Substitutions in a minibinder against ribonuclease Z

Target, ribonuclease Z from Lutibacter sp., possibly a single domain of it: MKITKTDNYLLIKPNGGSITEFVEKLIKEEKLIKENNLILDISEKFNTDFLNLNVFLPLNKQHKQNGTSFVIIFNNAFEEDLLDELDIVPTLTEAIDIIEMDNISRDLGF

Starting binder, 93 residues: GKIEKFVEVIEFFEEKFKGDEGFREFLEEILEEAEEVEEEEDDGGDDDEDDEEEKAEFERFLSMLKSMRQHFSGPGRKALKILIKILEKLIKQ

Predicted complex (target, then binder):
């Protein structure tokens, strides 16, 4: 997977394999990933009509516990109930906006 | 007063979402009504009856925000979630 580090987040793109393999790689790199705000750009590699994003729920819970943001860039269909738990947006600009809003929320004590 | 933080955060989101006219107009509507509550807090003093009216207004805002949240999936949904959290805290105080 390709990791781009910024001052405010890690941008992570899968570079091959299945979504399950991508999640396994993220879990293997847990120490680096867990302490940073993450933007996962999965739109280009997993461009399908429908994708089950439930596989990301465990990593999302870890980030919420650590006080870091976890945002998925995906622009096709997914189970809409996941928006209660996951931040899923179609563009990088929107993903950055989510992180800014999470920072505001954390500064307010949430 | 109690609602001052809510007003400040709405003003911030109104600027951030200025490119989304429909959402910005919704935020402006809430902001105008919240500013009226803020002015009443300053004039009302320590009257317990004003506290019950204020709490009812907070619950009305909460209902409006929760209803609108269902129509958003991106940064707008996150903004509404934050405003909801602020109001829930104010109602419980």
């Amino acid at each position: 997977m390709k990791i781009t580090k910024t001052d405010n987040y890690l941008l992570i793109k899968p570079n091959g394999g299945s979504i399950t393999e991508f999640v396994e790689k993220l879990i293997k790199e847990e120490k680096l990933i867990k302490e940073n705000n993450l933007i996962l750009d999965i739109s280009e590699k997993f461009n399908t009509d429908f994708l089950n994003l439930n596989v990301f729920l465990p990593l999302n819970k870890q980030h919420k516990q650590n006080g870091t943001s976890f945002v998925i860039i995906f622009n096709n269909a997914f189970e809409e109930d996941l928006l209660d738990e996951l931040d899923i947006v179609p563009t990088l600009t929107e993903a950055i906006d989510i992180i800014e809003m999470d920072n505001i929320s954390r500064d307010l004590g949430f | 007063g109690k609602i001052e933080k809510f007003v400040e955060v709405i003003e911030f989101f109104e600027e951030k979402f200025k490119g989304d006219e429909g959402f910005r107009e919704f935020l402006e509507e809430i902001l105008e009504e919240a500013e009226e509550v803020e002015e009443e807090e300053d004039d009302g003093g320590d009257d317990d009856e004003d506290d019950e009216e204020e709490k009812a207004e907070f619950e009305r805002f909460l209902s409006m925000l929760k209803s609108m949240r269902q129509h958003f999936s991106g940064p707008g949904r996150k903004a509404l979630k934050i405003l909801i959290k602020i109001l829930e805290k104010l109602i419980k105080q």

The site lies toward the target's C-terminus. It runs from an acidic stretch containing Asp84 and Asp87, along a helix bearing Asp97, Met101 and Ile104, to Leu108 and the terminal Phe110. The binder meets it with helices 1 and 4. All structures and binding effects here come from computation, not experiment. Each mutant is compared with the parent, the best design up to that point.

The bottom line on valine in place of Ile82 is poorer predicted binding. In binder helix 4, isoleucine rests against the target's Met101 and Ser105, while valine keeps only Ser105. The binder's Phe13 picks up Met101, but the shorter side chain probably leaves this spot underfilled.

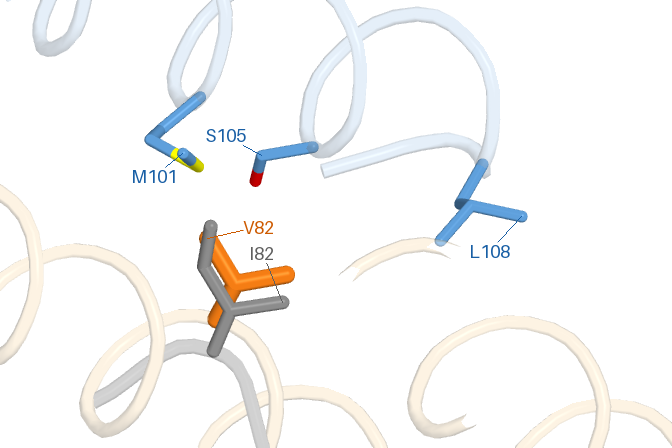
Valine in place of Ile82 near target Met101, Ser105 and Leu108, with the old side chain gray, the new one orange and target residues blue. These views use one predicted model apiece and draw its polar contacts as dashes; some don't hold up in repeat predictions, and the text doesn't count them.

Carrying glutamine in place of Lys81, the binder is expected to attach about as firmly. This helix 4 lysine hydrogen-bonds to the backbone of target Leu83, which glutamine only grazes. That bond appears dispensable, and the parent stays.

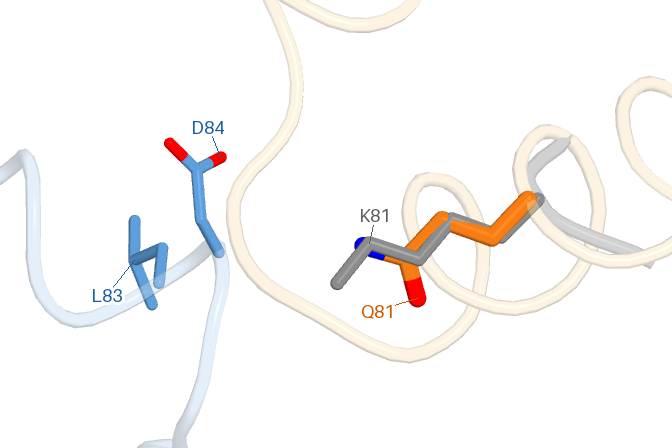
Glutamine in place of Lys81, beside target Leu83 and Asp84.

Modeling suggests that, with histidine in place of Phe17, the binder loses affinity. Either ring reaches from helix 1 to target Met101, but histidine is smaller and more polar, plausibly a poorer partner for methionine. The binder's Lys5 and Lys85 also lose touch with target Leu108 and Phe110, respectively.

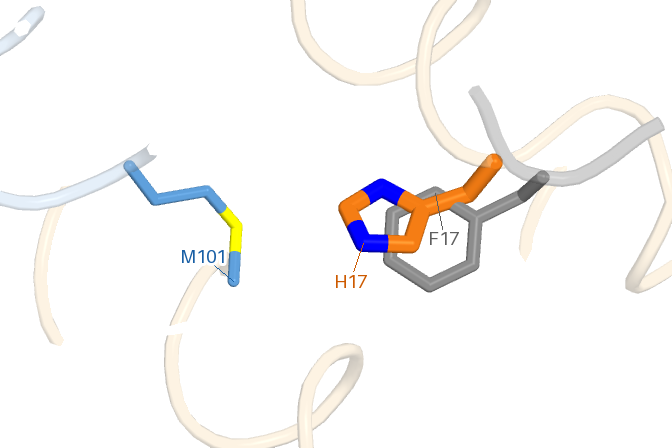
Histidine in place of Phe17, beside target Met101.

The mutant with alanine in place of Lys92 shows essentially no change in computed affinity. Neither residue, at the end of helix 4, makes a lasting contact with the target, so there is little to gain or lose. Lysine is retained.

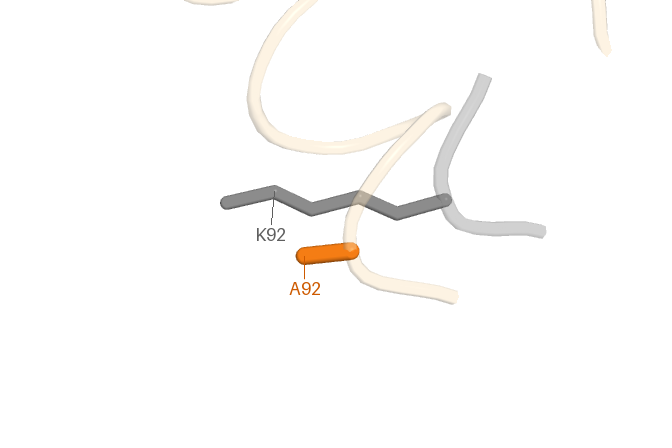
Alanine in place of Lys92, with no target residue near enough to draw.

With phenylalanine in place of Ile82, predicted binding goes sharply downward. The ring keeps target Met101 and Ser105 and adds Ile104, but the binder shifts, and its Lys16 and Phe17 come off Met101. Taken with the valine result, this suggests a space sized for isoleucine, where extra bulk displaces neighboring contacts.

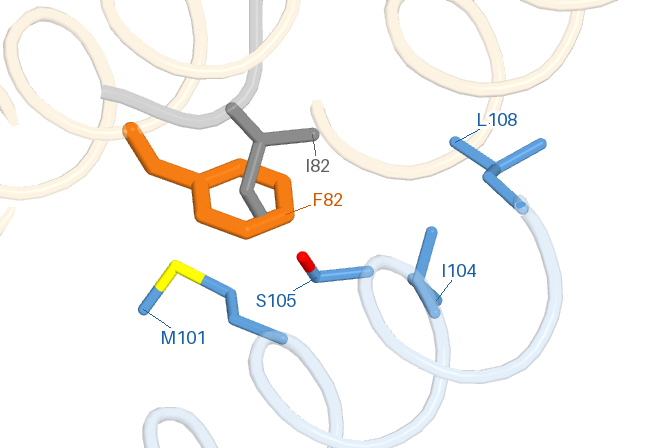
Phenylalanine in place of Ile82, among target Met101, Ile104, Ser105 and Leu108.

For the mutant with phenylalanine in place of Pro75, the modeled interface binds far worse. Proline, in helix 4, nestles against target Glu94, Asp97, Ile98 and Met101. The mutant has no reliable placement, so its contacts cannot be read. The ring may be too large, or proline's rigid backbone may be needed.

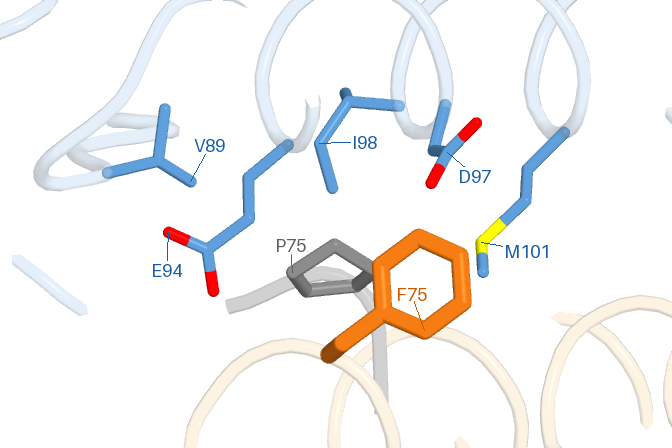
Phenylalanine in place of Pro75, near target Glu94, Asp97, Ile98 and Met101.

Glutamate in place of Lys78 comes down to much poorer predicted binding. From helix 4, lysine forms salt bridges with target Asp87 and Asp102 and lies against Ile98 and Met101. Glutamate forfeits the bridges and the Met101 contact and brings a negative charge close to Asp87, and the binder moves. Repulsion replacing attraction is the likely cause.

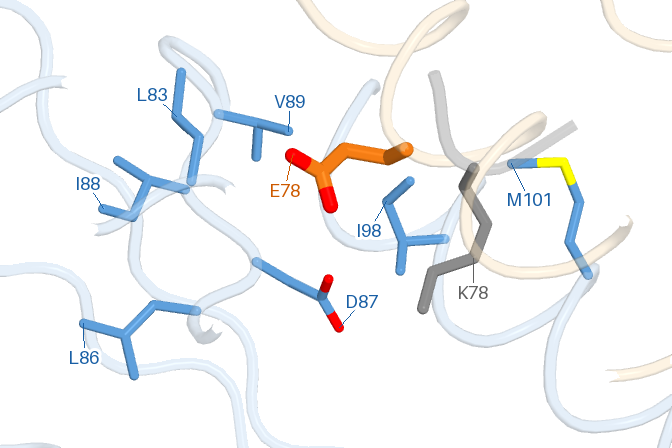
Glutamate in place of Lys78, near target Asp87, Ile98 and Met101.

With lysine in place of Arg77, the binder should hold on with about equal firmness, by prediction. The helix 4 arginine leans on target Leu83 and forms a salt bridge with Asp84, whereas lysine merely brushes Asp84. A positive charge near this acidic stretch may be enough without a close pairing. Arginine stays.

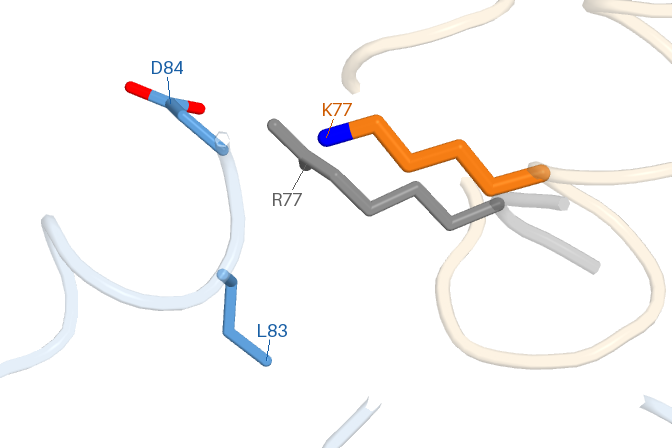
Lysine in place of Arg77, beside target Leu83 and Asp84.

Modeling indicates that, given asparagine in place of Lys85, the binder gains affinity. In helix 4, lysine lies against target Phe110, which asparagine scarcely reaches. Helix 1 meanwhile adjusts: Lys5 moves from target Leu108 to Phe110, Glu8 meets Leu108, and Phe13 meets Met101. The shorter side chain may make room for helix 1 at the target's tail. The Phe13 contact is a weak explanation, since it also appears in mutants that fare worse. This mutant becomes the parent.

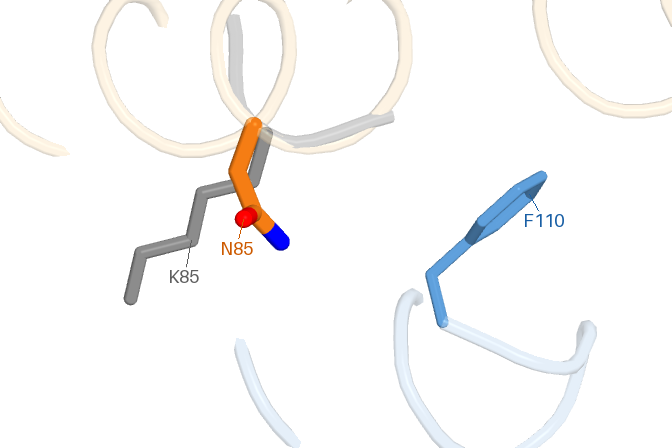
Asparagine in place of Lys85 near target Phe110, with the old binder overlaid on the new pose.

The mutant with serine in place of Phe6 registers a large loss in computed affinity. Neither residue at this helix 1 position holds a steady target contact, so direct contacts do not explain it. The binder's Lys5 and Glu8 lose target Phe110 and Leu108, respectively, hinting that the ring supports the helix from within the binder.

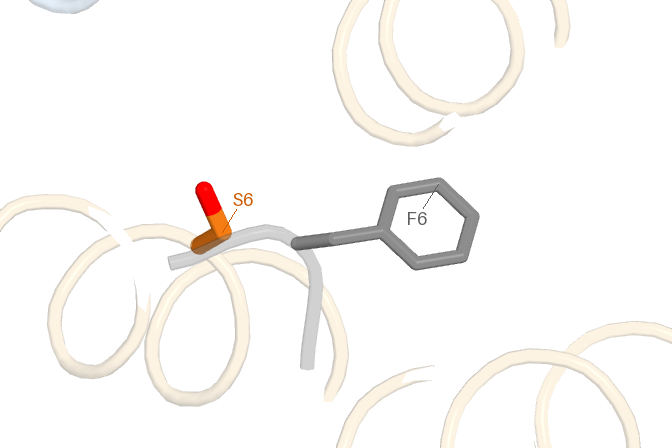
Serine in place of Phe6, with the old binder overlaid on the new pose and no target residue near enough to draw.

For arginine in place of Phe17, the direction of predicted binding is steeply downward. Arginine abandons target Met101 for a salt bridge with Asp97, while the binder's Lys16 loses its own bridge to that aspartate. One ion pair thus replaces another, and a hydrophobic contact disappears. As with histidine, polarity seems ill suited to this position.

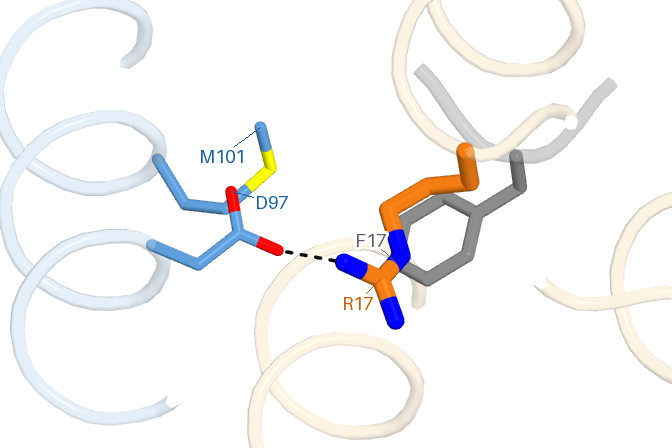
Arginine in place of Phe17, beside target Asp97 and Met101.

With methionine in place of Lys89, the interface is predicted to bind worse. In this parent, the helix 4 lysine both touches target Phe110 and hydrogen-bonds to its backbone. Methionine keeps the touch but cannot donate the bond. Since Phe110 ends the chain shown, a positive charge may also suit its terminal carboxylate.

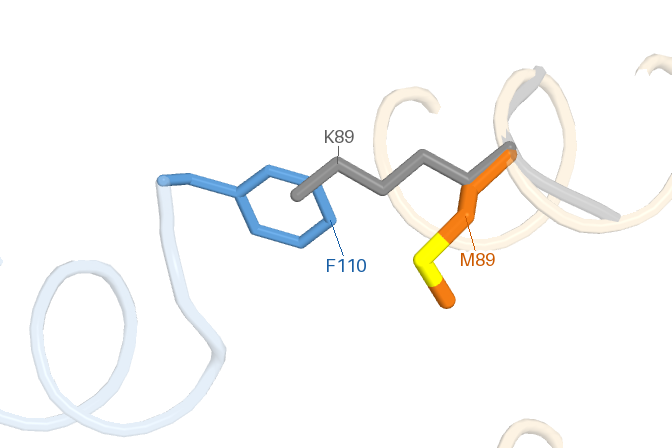
Methionine in place of Lys89 near target Phe110, with the old binder overlaid on the new pose.

The verdict on tryptophan in place of Arg77 is poorer modeled binding. Tryptophan still lies on target Leu83 and adds a hydrogen bond to its backbone, but the Asp84 salt bridge is gone. Lysine also gives up that bridge without penalty, so the likelier cost is losing the positive charge altogether, or adding a rigid, bulky ring.

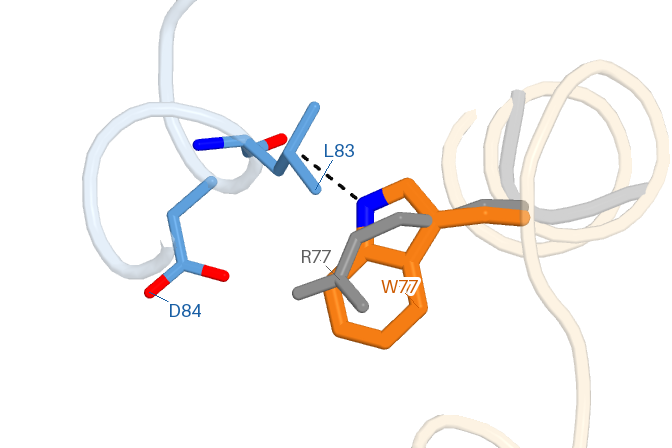
Tryptophan in place of Arg77, beside target Leu83 and Asp84.

Carrying tryptophan in place of Phe13, the binder is expected to attach about as firmly as the parent. The larger helix 1 ring keeps target Met101 and also reaches Ile104, while the binder's Leu90 loses Phe110. The position seems to accept either aromatic residue, and phenylalanine is kept.

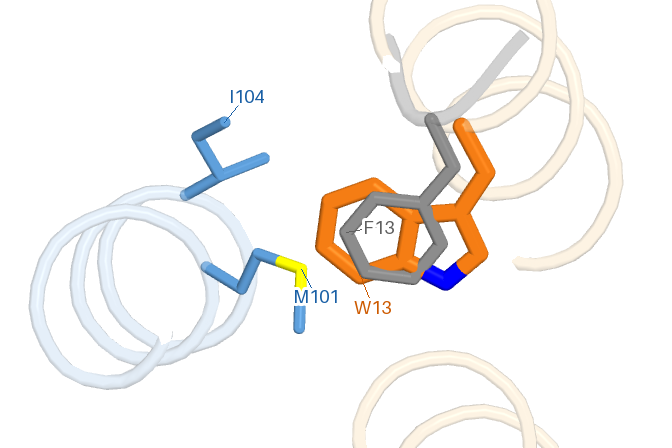
Tryptophan in place of Phe13, beside target Met101 and Ile104.

Modeling suggests that arginine in place of Lys5 raises affinity. In helix 1, lysine lies only on target Phe110. Arginine contacts both Leu108 and Phe110 and hydrogen-bonds to the Leu108 backbone. The binder's Val9 also settles onto those residues, though its Leu90 leaves Phe110. The longer reach and broad guanidinium group probably secure helix 1 against the target's tail. This mutant, which retains Asn85, becomes the parent.

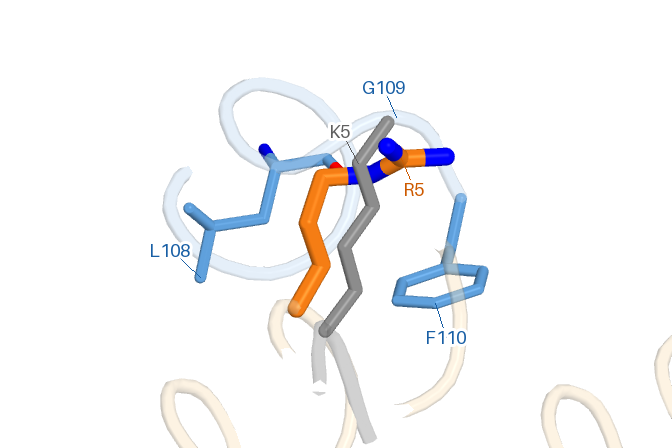
Arginine in place of Lys5, beside target Leu108, Gly109 and Phe110.

Serine in place of Phe6, now on the Arg5 parent, again gives a large loss in computed affinity. Phenylalanine only skims target Phe110, and serine only skims Leu108. Yet the binder shifts, and its Arg5 loses both the Leu108 hydrogen bond and the Phe110 contact. An indirect role in positioning helix 1 would fit both results.

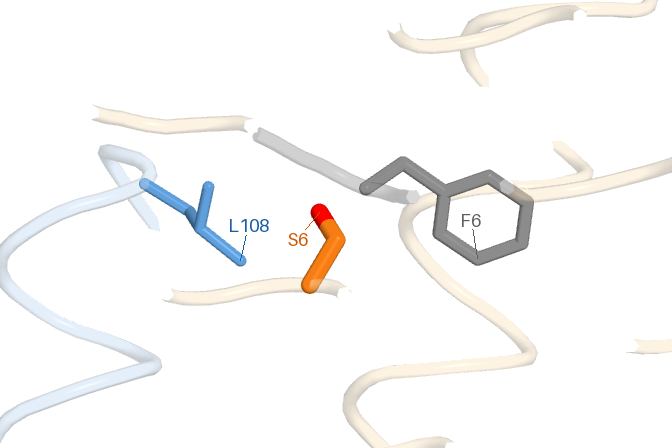
Serine in place of Phe6 near target Leu108, with the old binder overlaid on the new pose.

With phenylalanine in place of Lys2, predicted binding moves in no clear direction. At the start of helix 1, lysine hardly reaches target Phe110, while the new ring rests against it. This peripheral contact apparently adds little, and the parent is unchanged.

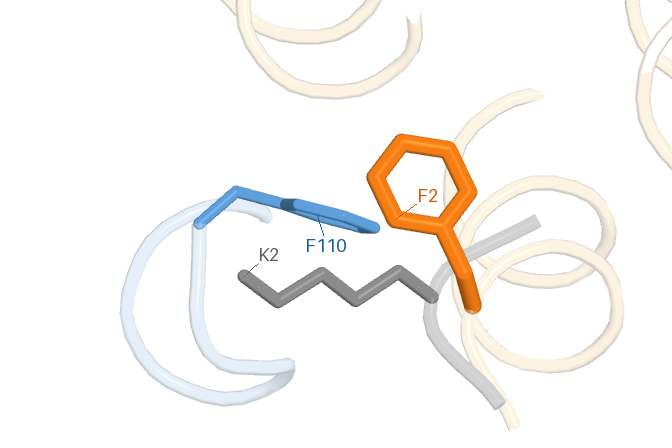
Phenylalanine in place of Lys2, beside target Phe110.

For the mutant with methionine in place of Ile86, the modeled interface binds worse. Both residues reach target Phe110 from helix 4, but with methionine the binder's Val9 loses Leu108 and Phe110, even as its Lys89 gains contact with Phe110. Branched isoleucine may shape this hydrophobic cluster better than a long, flexible chain.

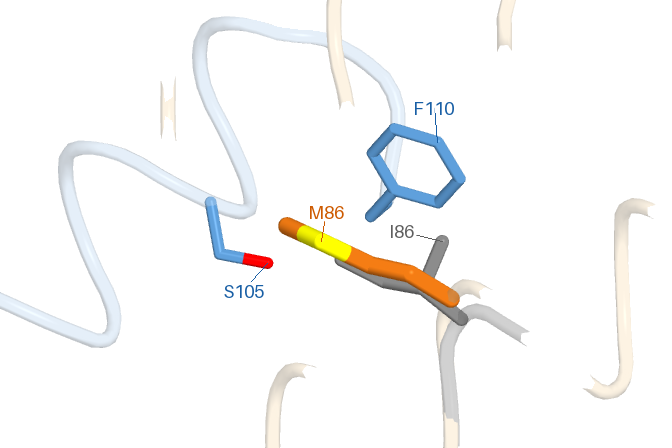
Methionine in place of Ile86, near target Ser105 and Phe110.

The best design overall carries asparagine in place of Lys85 and arginine in place of Lys5. It is predicted to bind far better than the starting binder, and its interface is modeled with confidence.

Final binder: GKIERFVEVIEFFEEKFKGDEGFREFLEEILEEAEEVEEEEDDGGDDDEDDEEEKAEFERFLSMLKSMRQHFSGPGRKALKILINILEKLIKQ

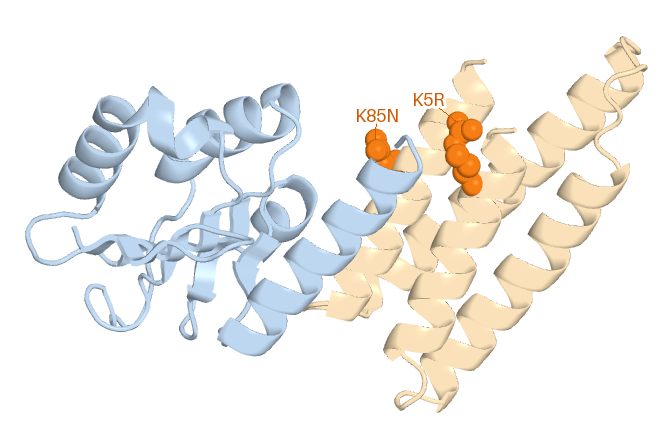
The final complex, with the target pale blue, the binder pale orange and the side chains that differ from the start as orange spheres.

The predictions favor a well-fitted hydrophobic center around target Met101, supplied by the binder's Phe12, Phe13, Phe17 and Ile82. Position 17 prefers phenylalanine to polar side chains, position 82 prefers isoleucine to smaller or larger ones, and position 13 accepts tryptophan too. Around that center, the target's acidic residues call for positive partners: Lys78 for Asp87 and Asp102, arginine or lysine at binder position 77 near Asp84, and Lys16, untested here, for Asp97 and Glu100. At the target's Leu108 and Phe110, the models favor Arg5 and Lys89 as backbone hydrogen-bond donors, Val9 and Ile86 for hydrophobic contact, and the short Asn85.

Binder positions 2, 81 and 92 tolerate the substitutions tried. The predictions argue most strongly against a negative charge at position 78, a large ring at 75 or 82, arginine at 17, and serine in place of Phe6, a residue that matters despite hardly meeting the target.